Design review of a nanobody against Burkholderiaceae phosphotriesterase

Target phosphotriesterase sequence: MGSIKLHGWDKKPRTPIRSLKVGDIFLMALSESSYAVGRILSKLDIGHGVEFFDLNLSEHEVAAGQIENAEMLAGPVIVDSYWVFDRKPDCDWRIVGHESGFSPSEGVNAYFSYGGAQYWKIDLFGNQVEISKREAEELPPYTPQRDAQIKKWLTPLLKKQ

Starting nanobody, numbered sequentially rather than by an antibody scheme: QVQLVESGGGLVQPGGSLRLSCVASGFTFDDVVDNWFRQAPGKEREFVAGVNSKSGDTYYADSVKGRFTVSRDDAKNTVYLQMNSLKPEDTGVYYCKRIYKDIGLTLWGQGTQVTVSS

The two are predicted to dock like this:
């Protein structure tokens, strides 16, 4: 398995999308006193696949042990990584570390749908197969999400309403 | 907390009817898909019927078309399965499945038993 090295919140206040790597660990500011923790799973044409740990931090500091012991929160999502890590017009997501040797085996089974005349499912690595309209209805759309969309569902999940 | 709870199962004679309910609690999202699955002993779960909340489109397995109807009551956050002309082969545990499309979250209920027997 890989090992996690953390450089902290202040070292990389922004990261160009070509510098993002599979296994990067990031924090996402939910508010001034609440931070989500995630990991980059893959690079896609429309952004990056990420997952979120079941961790809600009160400050922008995290220990490797917290990440290693955390469970995954929900299924992987595609993020507009340029918007959240580089451009950052109204949000603050930062790469705070990297897990060397990380292999996202769990992300292989996440699928997203797209289509119009025909429907497709595509995984986090670009593998796709044609599916029916009914099957496509059961999958999240192949579109990137931005900070506001993710906060809408992530914040209540982390509070475990 | 997000939960799905099925009810309405029971014992019924062939040709009879049952109405299953699936009540969802927790998050309210606009774009969900609600499906009914069933599982007979020793077999895998199979799709029965489904409805997309946003489009209103409904879908049915060939084995239940014309006999089963899926519907939603948005005010009660409830999905129904009206089952008519029941046959012994409809026997099984019926599960409600909800997909929250924007977040990739899938939930299953615990199931309700339907037994069609004379």
């Amino acid at each position: 398995m890989g090992s996690i090295k953390l450089h902290g919140w202040d070292k990389k206040p922004r990261t160009p999308i070509r510098s993002l790597k599979v296994g990067d660990i990031f924090l996402m500011a939910l508010s001034e006193s609440s931070y989500a923790v995630g990991r980059i799973l893959s690079k896609l044409d429309i952004g990056h696949g990420v997952e979120f740990f079941d961790l809600n931090l009160s400050e922008h500091e995290v220990a490797a042990g917290q990440i290693e012991n955390a469970e995954m929160l929900a299924g992987p999502v595609i993020v507009d990584s340029y918007w959240v890590f580089d451009r950052k017009p109204d949000c603050d997501w930062r790469i705070v570390g990297h897990e060397s040797g990380f292999s996202p085996s769990e992300g292989v089974n996440a699928y997203f749908s797209y289509g119009g005349a025909q429907y497709w499912k595509i995984d986090l690595f670009g593998n796709q197969v044609e599916i029916s309209k009914r099957e496509a209805e059961e999958l999240p759309p192949y579109t990137p999400q931005r900070d506001a969309q993710i906060k809408k569902w992530l914040t209540p999940l982390l509070k475990k309403q | 907390q997000v939960q799905l709870v099925e009810s309405g199962g029971g014992l019924v004679q062939p040709g009879g009817s049952l109405r299953l309910s699936c009540v969802a609690s927790g998050f309210t999202f606009d774009d969900v898909v609600d499906n009914w699955f069933r599982q007979a002993p020793g077999k895998e779960r199979e799709f029965v019927a489904g409805v997309n909340s946003k489009s209103g489109d409904t879908y049915y397995a060939d084995s239940v078309k014309g006999r089963f109807t899926v519907s939603r009551d948005d005010a009660k956050n409830t999905v129904y399965l009206q089952m008519n002309s029941l046959k012994p082969e409809d026997t099984g545990v019926y599960y409600c499945k909800r997909i929250y499309k924007d977040i990739g979250l899938t939930l299953w209920g615990q199931g309700t038993q339907v037994t069609v027997s004379s």

All structures and binding outcomes here were predicted computationally, and none was measured.

The first mutant changed nanobody valine 33 to tyrosine, isoleucine 99 to lysine and lysine 101 to glutamine. In the starting template, Val33 grazed target Glu137 and Glu138, Ile99 rested against Glu138, and Lys101 formed a salt bridge with Glu137. Introducing these substitutions gave looser predicted binding. The mutant could not be placed reliably, though removing a positive charge beside Glu137 may have contributed.

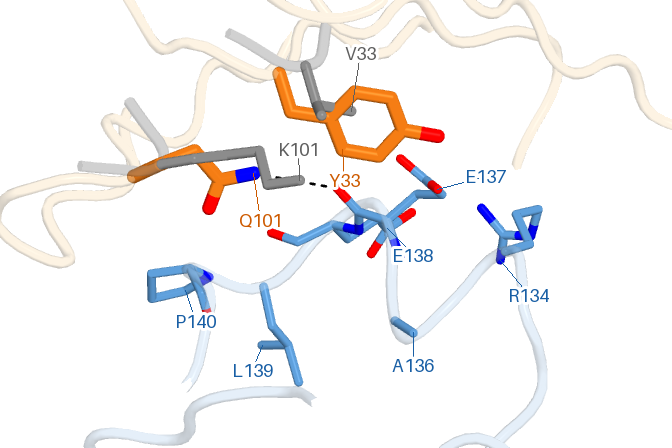
Lysine 101 to glutamine and valine 33 to tyrosine near target Glu137 and Glu138, with old side chains gray, new ones orange and target residues blue. Each close-up shows one of several predicted models, with close polar atoms joined by dashes; the description keeps to bonds found in a majority of the models.

Valine 33 to asparagine altered only that light CDR1 contact with target Glu137 and Glu138. In our computational screen, it was predicted to weaken binding. No dependable model emerged to explain why a polar amide served less well than valine.

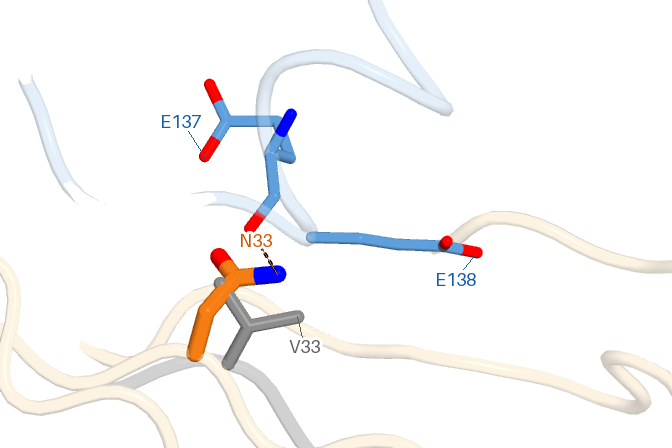
Valine 33 to asparagine, with target Glu137 and Glu138.

Tyrosine 59 to glutamine came with glycine 104 to threonine. Tyr59 lay against target Arg134 and Glu137, while Gly104 skimmed target Gly75 and Pro140. Predicted affinity worsened. The new arrangement was uncertain, and either the lost aromatic surface or the added bulk could have been responsible.

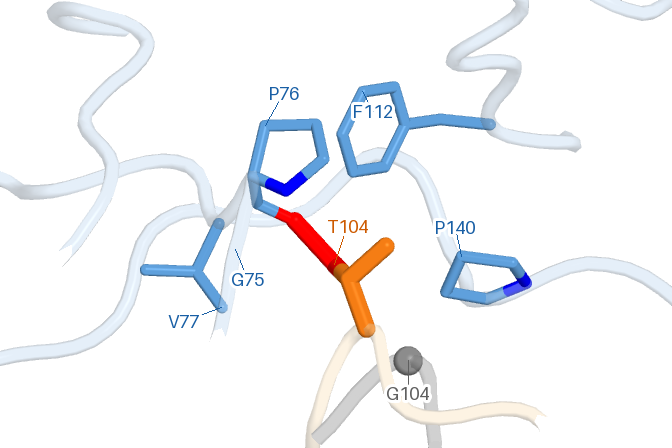
Glycine 104 to threonine, with target Gly75, Phe112 and Pro140.

The next mutant combined phenylalanine 27 to methionine, isoleucine 99 to histidine and lysine 101 to methionine. The original residues met target Leu157, Glu138 and Glu137, respectively. With these introduced, modelled binding loosened. No trustworthy placement was found, and the three effects could not be separated.

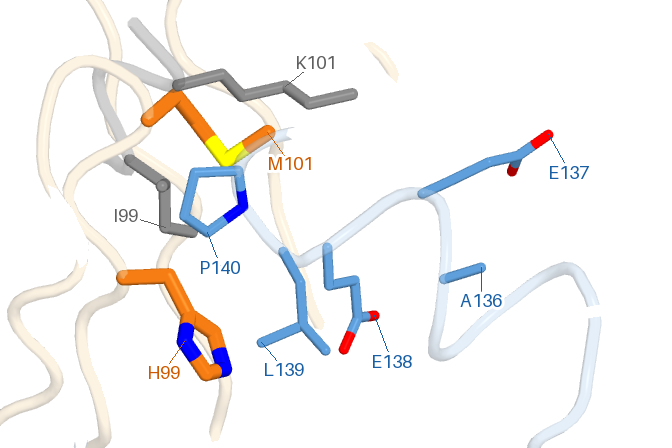
Lysine 101 to methionine and isoleucine 99 to histidine, with target Glu137 and Glu138.

Isoleucine 99 to valine was paired with glycine 104 to alanine, both in CDR3. Ile99 leaned on target Glu138, and Gly104 just reached target Gly75 and Pro140. The pair was predicted to strengthen binding and became the template.

Val99 now lay along target Glu138, Leu139 and Pro140, and Ala104 met target Pro141. The nanobody shifted, bringing its Val2 to target Leu157, its Phe27 to target Trp153 in place of Phe29, and its Lys97 into a hydrogen bond with the Glu138 backbone. Its Asn35 and Asp102 lost hydrogen bonds to target Glu138 and Gln145. Small nonpolar side chains probably let the loop seat better, though neither substitution was tested alone.

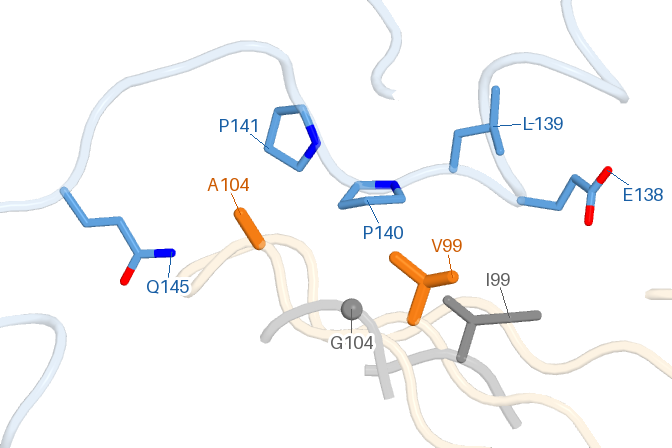
Isoleucine 99 to valine and glycine 104 to alanine, with target Glu138 through Pro141.

Asparagine 52 to isoleucine, alanine 104 to isoleucine and leucine 105 to tryptophan followed. Asn52 hydrogen-bonded to target Glu137, while Ala104 and Leu105 touched target Pro141 and Trp153, respectively. Introducing them gave much looser predicted binding. Without a reliable structure, crowding and the loss of a hydrogen-bonding group remained only plausible causes.

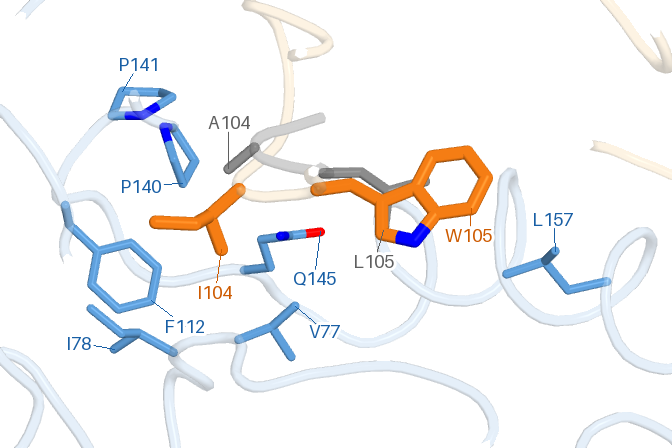
Alanine 104 to isoleucine and leucine 105 to tryptophan, laid onto the template's pose, with target Pro141, Gln145 and Leu157.

Tyrosine 59 to phenylalanine removed the hydroxyl from a CDR2 residue that rested on target Arg134 and Glu137 and hydrogen-bonded to the latter. The screen predicted weaker binding. The ring kept both neighbours and also reached target Lys133, but the hydrogen bond was gone, suggesting that the hydroxyl mattered on this charged surface.

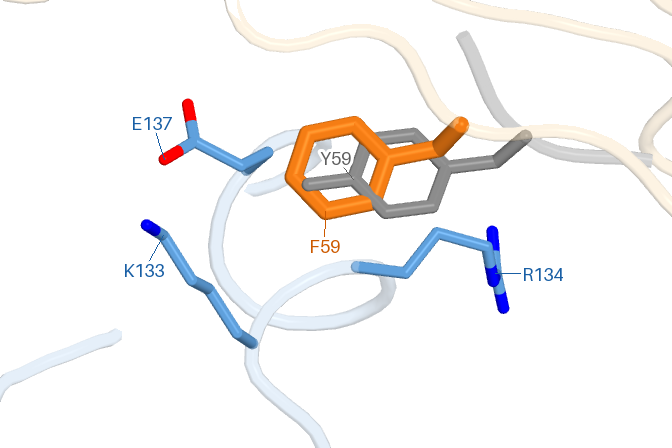
Tyrosine 59 to phenylalanine, with target Lys133, Arg134 and Glu137.

Asparagine 35 to lysine accompanied valine 99 to arginine. Asn35 brushed target Glu138, and Val99 covered target Glu138 through Pro140. Computed affinity worsened sharply. The complex could not be modelled with confidence, but the long side chains may have lacked room, despite charges complementary to the glutamate.

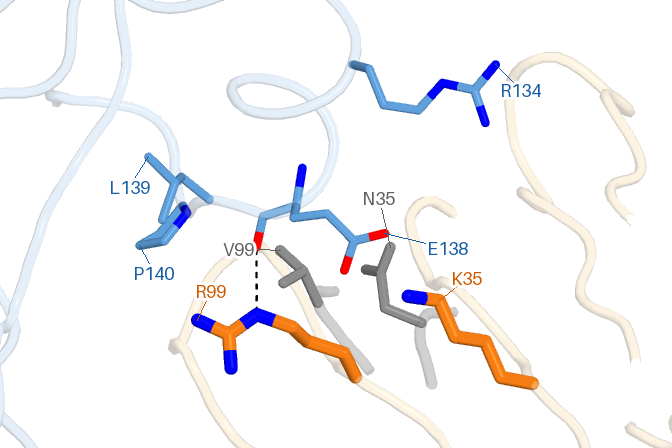
Valine 99 to arginine and asparagine 35 to lysine, with target Arg134, Glu138 and Pro140.

Threonine 106 to glutamate changed a CDR3 residue in marginal contact with target Pro140. Introducing it gave tighter predicted binding, and this mutant became the template. Glu106 settled against Pro140, and nanobody Val2 gained contact with target Pro156. No new salt bridge appeared, so the benefit probably came from the longer side chain reaching the proline ring.

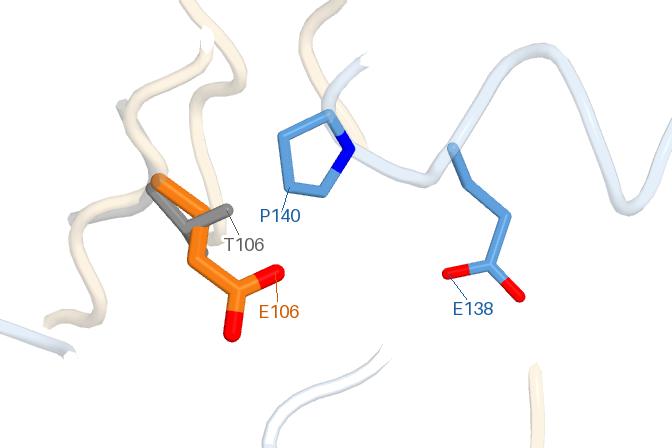
Threonine 106 to glutamate, with target Glu138 and Pro140.

Asparagine 35 to arginine was combined with tyrosine 59 to glutamine. In this template Asn35 sat against target Glu138, and Tyr59 against target Arg134 and Glu137. The combination was predicted to weaken binding greatly.

Arg35 formed a salt bridge with Glu138 but approached the positive Arg134, and Gln59 retained only Arg134. Nanobody Lys97 lost its own salt bridge to Glu138, while nanobody Val33 and Phe47 also lost contacts. The arginine seemed to displace an existing charge pair while adding repulsion.

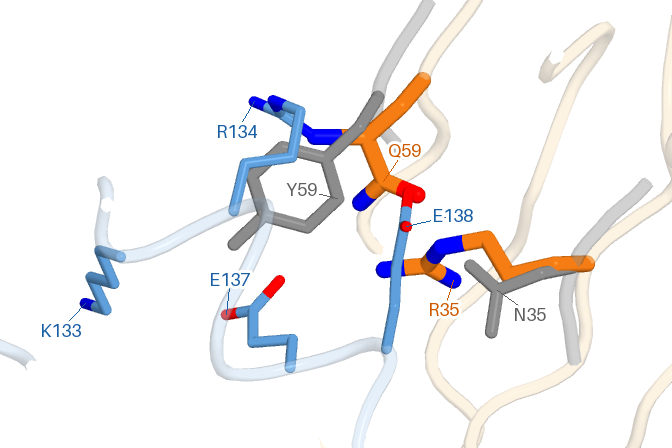
Tyrosine 59 to glutamine and asparagine 35 to arginine, with target Arg134, Glu137 and Glu138.

Asparagine 35 to lysine was then tested alone, at the same contact with target Glu138. Predicted affinity worsened greatly. Although its contacts could not be established, this substitution was damaging by itself, perhaps because a site already served by nanobody Lys97 could not accommodate another long, positive side chain.

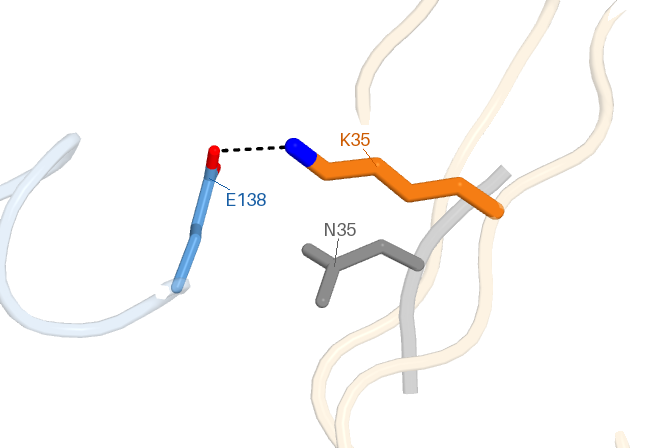
Asparagine 35 to lysine, with target Glu138.

Another mutant carried threonine 58 to isoleucine, aspartate 102 to glutamate and isoleucine 103 to leucine. Thr58 had no consistent target contact, Asp102 grazed target Gln149, and Ile103 touched target Trp153 and made a backbone hydrogen bond with target Gln145. With all three introduced, modelled binding tightened, and they were carried into the template.

Glu102 formed a salt bridge with target Lys152 and a backbone hydrogen bond with Gln149. Leu103 nestled against Gln149, Lys152 and Trp153, while Ile58 still had no regular partner. Nanobody Lys101 gained target Pro141 but lost a hydrogen bond to the target's Ala136 backbone, and nanobody Asp57 neared the like-charged target Glu137. Longer reach at 102 and a better shape at 103 were the likeliest explanations, though neither was isolated.

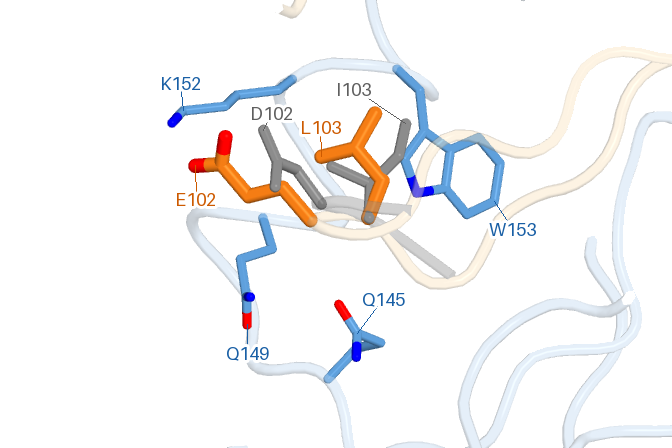
Isoleucine 103 to leucine and aspartate 102 to glutamate, with target Gln149, Lys152 and Trp153.

Aspartate 57 to proline replaced a CDR2 residue that formed a salt bridge with target Lys133 while lying near target Glu137. Our screen predicted weaker binding. Pro57 only skimmed Glu137, nanobody Val33 and Asn52 lost interactions with that glutamate, and nanobody Val99 left target Glu138. Losing the salt bridge and constraining the backbone probably outweighed any relief of repulsion.

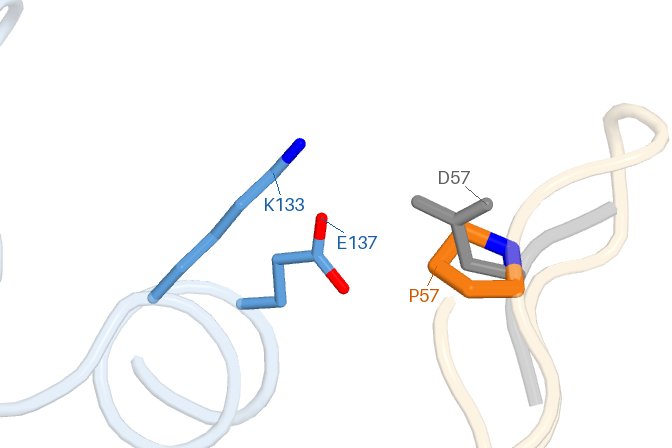
Aspartate 57 to proline, with target Lys133 and Glu137.

Glutamate 106 to asparagine revisited the residue lying against target Pro140. Computed affinity worsened. Asn106 scarcely reached the proline, and nanobody Leu103 exchanged its contact with target Gln149 for a backbone hydrogen bond with Gln145. As with threonine, the side chain appeared too short, although a role for charge was not excluded.

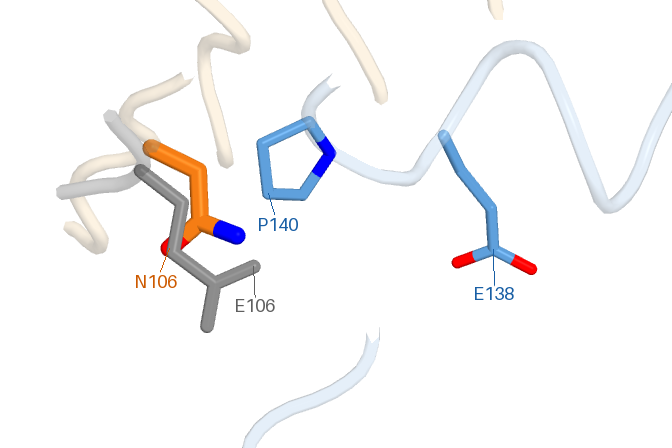
Glutamate 106 to asparagine, with target Glu138 and Pro140.

Leucine 103 to asparagine came with leucine 105 to methionine. Both leucines touched target Trp153, and Leu103 also met target Gln149 and Lys152. Introducing the pair gave far looser predicted binding. The nanobody adopted a different pose, with Asn103 brushing target Asp45 and Met105 lacking a lasting contact. The leucines had probably anchored the loop by covering the hydrophobic tryptophan ring.

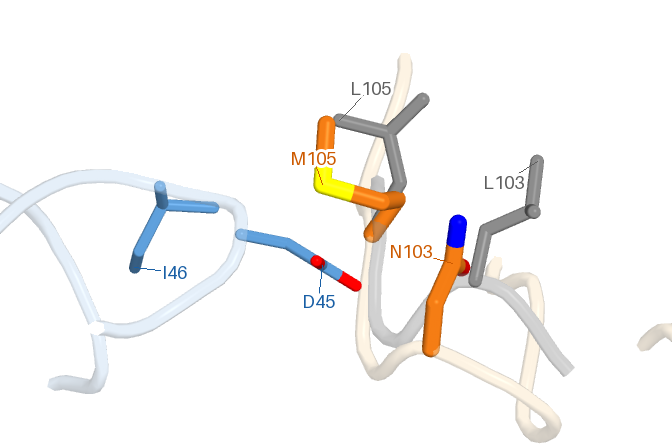
Leucine 103 to asparagine and leucine 105 to methionine, with the template laid onto the new pose near target Asp45 and Ile46.

Valine 33 to isoleucine, tyrosine 59 to glycine and lysine 101 to tyrosine were made together. Val33 touched target Glu137, and Tyr59 touched target Arg134 and Glu137. Lys101 lay against target Pro141 and hydrogen-bonded to the backbone of target Glu137 and Leu139. The set was predicted to weaken binding severely. No credible placement emerged, but removing both the ring at 59 and the amine at 101 may have undermined the hold around Glu137.

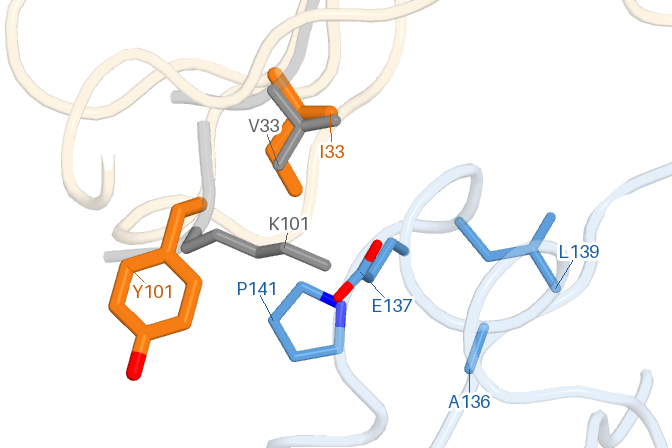
Lysine 101 to tyrosine and valine 33 to isoleucine, with target Glu137, Leu139 and Pro141.

Glutamate 102 to leucine was paired with alanine 104 to methionine. Glu102 engaged target Gln149 and Lys152, and Ala104 fitted against target Pro141 and Gln145. Predicted affinity worsened markedly.

Leu102 touched target Gln149 and Trp153 but could make no salt bridge, and Met104 reached target Gly75, Pro76, Ala110 and Pro140. The nanobody shifted, gaining contacts around target Glu138 while its Val2, Phe27 and Phe37 lost others. Bulk at 104 may have pushed the loop out of position.

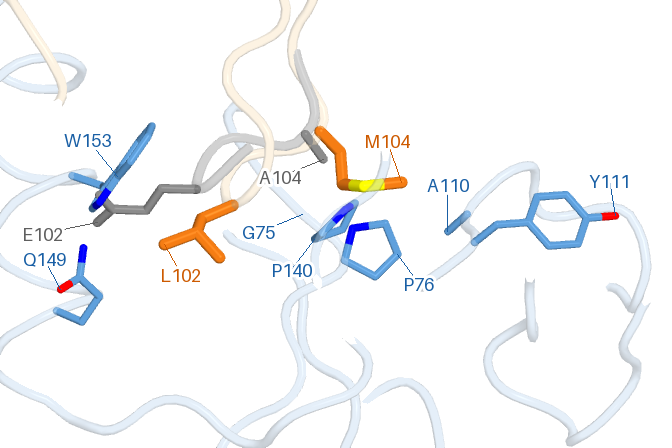
Alanine 104 to methionine and glutamate 102 to leucine, with the template laid onto the new pose near target Pro76, Pro140 and Trp153.

Aspartate 57 to tryptophan was combined with alanine 104 to asparagine and leucine 105 to phenylalanine. Asp57 paired with target Lys133, Ala104 met target Pro141 and Gln145, and Leu105 rested on target Trp153. With these introduced, modelled binding was much looser.

Trp57 lay against target Lys133 and Glu137, Asn104 moved to target Gly75 and Pro140, and Phe105 only grazed target Leu73. The pose slid, with nanobody Phe29 replacing Phe27 at Trp153, as in the starting design. The larger CDR3 residues may have undone the earlier seating, compounding the lost salt bridge.

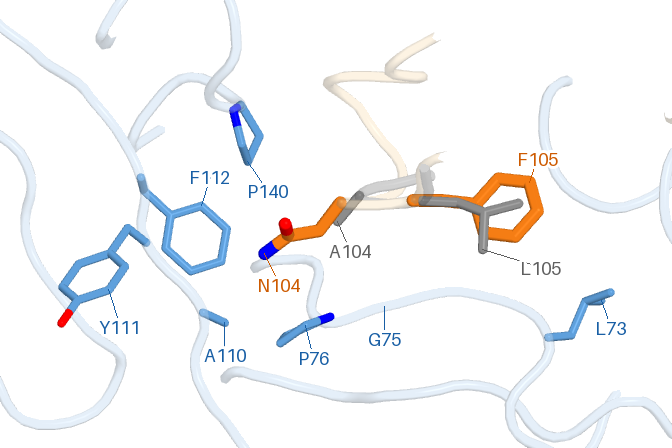
Alanine 104 to asparagine and leucine 105 to phenylalanine, with the template laid onto the new pose near target Leu73, Gly75 and Pro140.

The best design carried threonine 58 to isoleucine, isoleucine 99 to valine, aspartate 102 to glutamate, isoleucine 103 to leucine, glycine 104 to alanine and threonine 106 to glutamate. It was predicted to bind far better than the starting nanobody, with a confidently modelled interface.

Final nanobody sequence: QVQLVESGGGLVQPGGSLRLSCVASGFTFDDVVDNWFRQAPGKEREFVAGVNSKSGDIYYADSVKGRFTVSRDDAKNTVYLQMNSLKPEDTGVYYCKRVYKELALELWGQGTQVTVSS

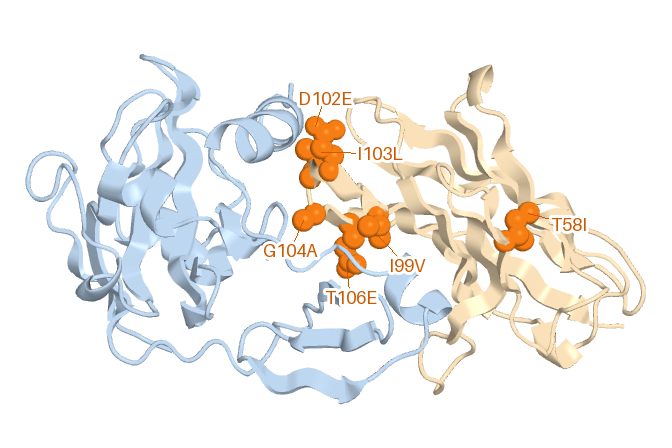
The whole final complex, with the target pale blue, the nanobody pale orange and side chains that differ from the start as orange spheres.

Overall, the predictions favored a closely fitted CDR3 spanning the target's Leu139 to Gln145 loop and its Gln149 to Leu157 helix. On the nanobody, that meant small nonpolar residues at 99 and 104, leucines at 103 and 105 against target Trp153, and glutamates at 102 and 106 long enough to reach target Lys152 and Pro140. Nanobody Val2 and Phe27 added hydrophobic cover on the same helix.

Against the target's charged Lys133 to Glu138 stretch, the predictions favored keeping nanobody Val33, Asn35, Asp57 and Tyr59 with its hydroxyl. Nanobody Asn52, Lys97 and Lys101 supplied polar bonds there, supported by framework Phe37 and Phe47. The predictions disfavored long positive side chains at nanobody positions 35 and 99, proline at 57, shorter residues at 106 and anything tried that was larger than alanine at 104. The preferences at 33, 35, 57, 59 and 106 had support from single substitutions, whereas the rest came from combined mutants or modelled contacts and were less certain.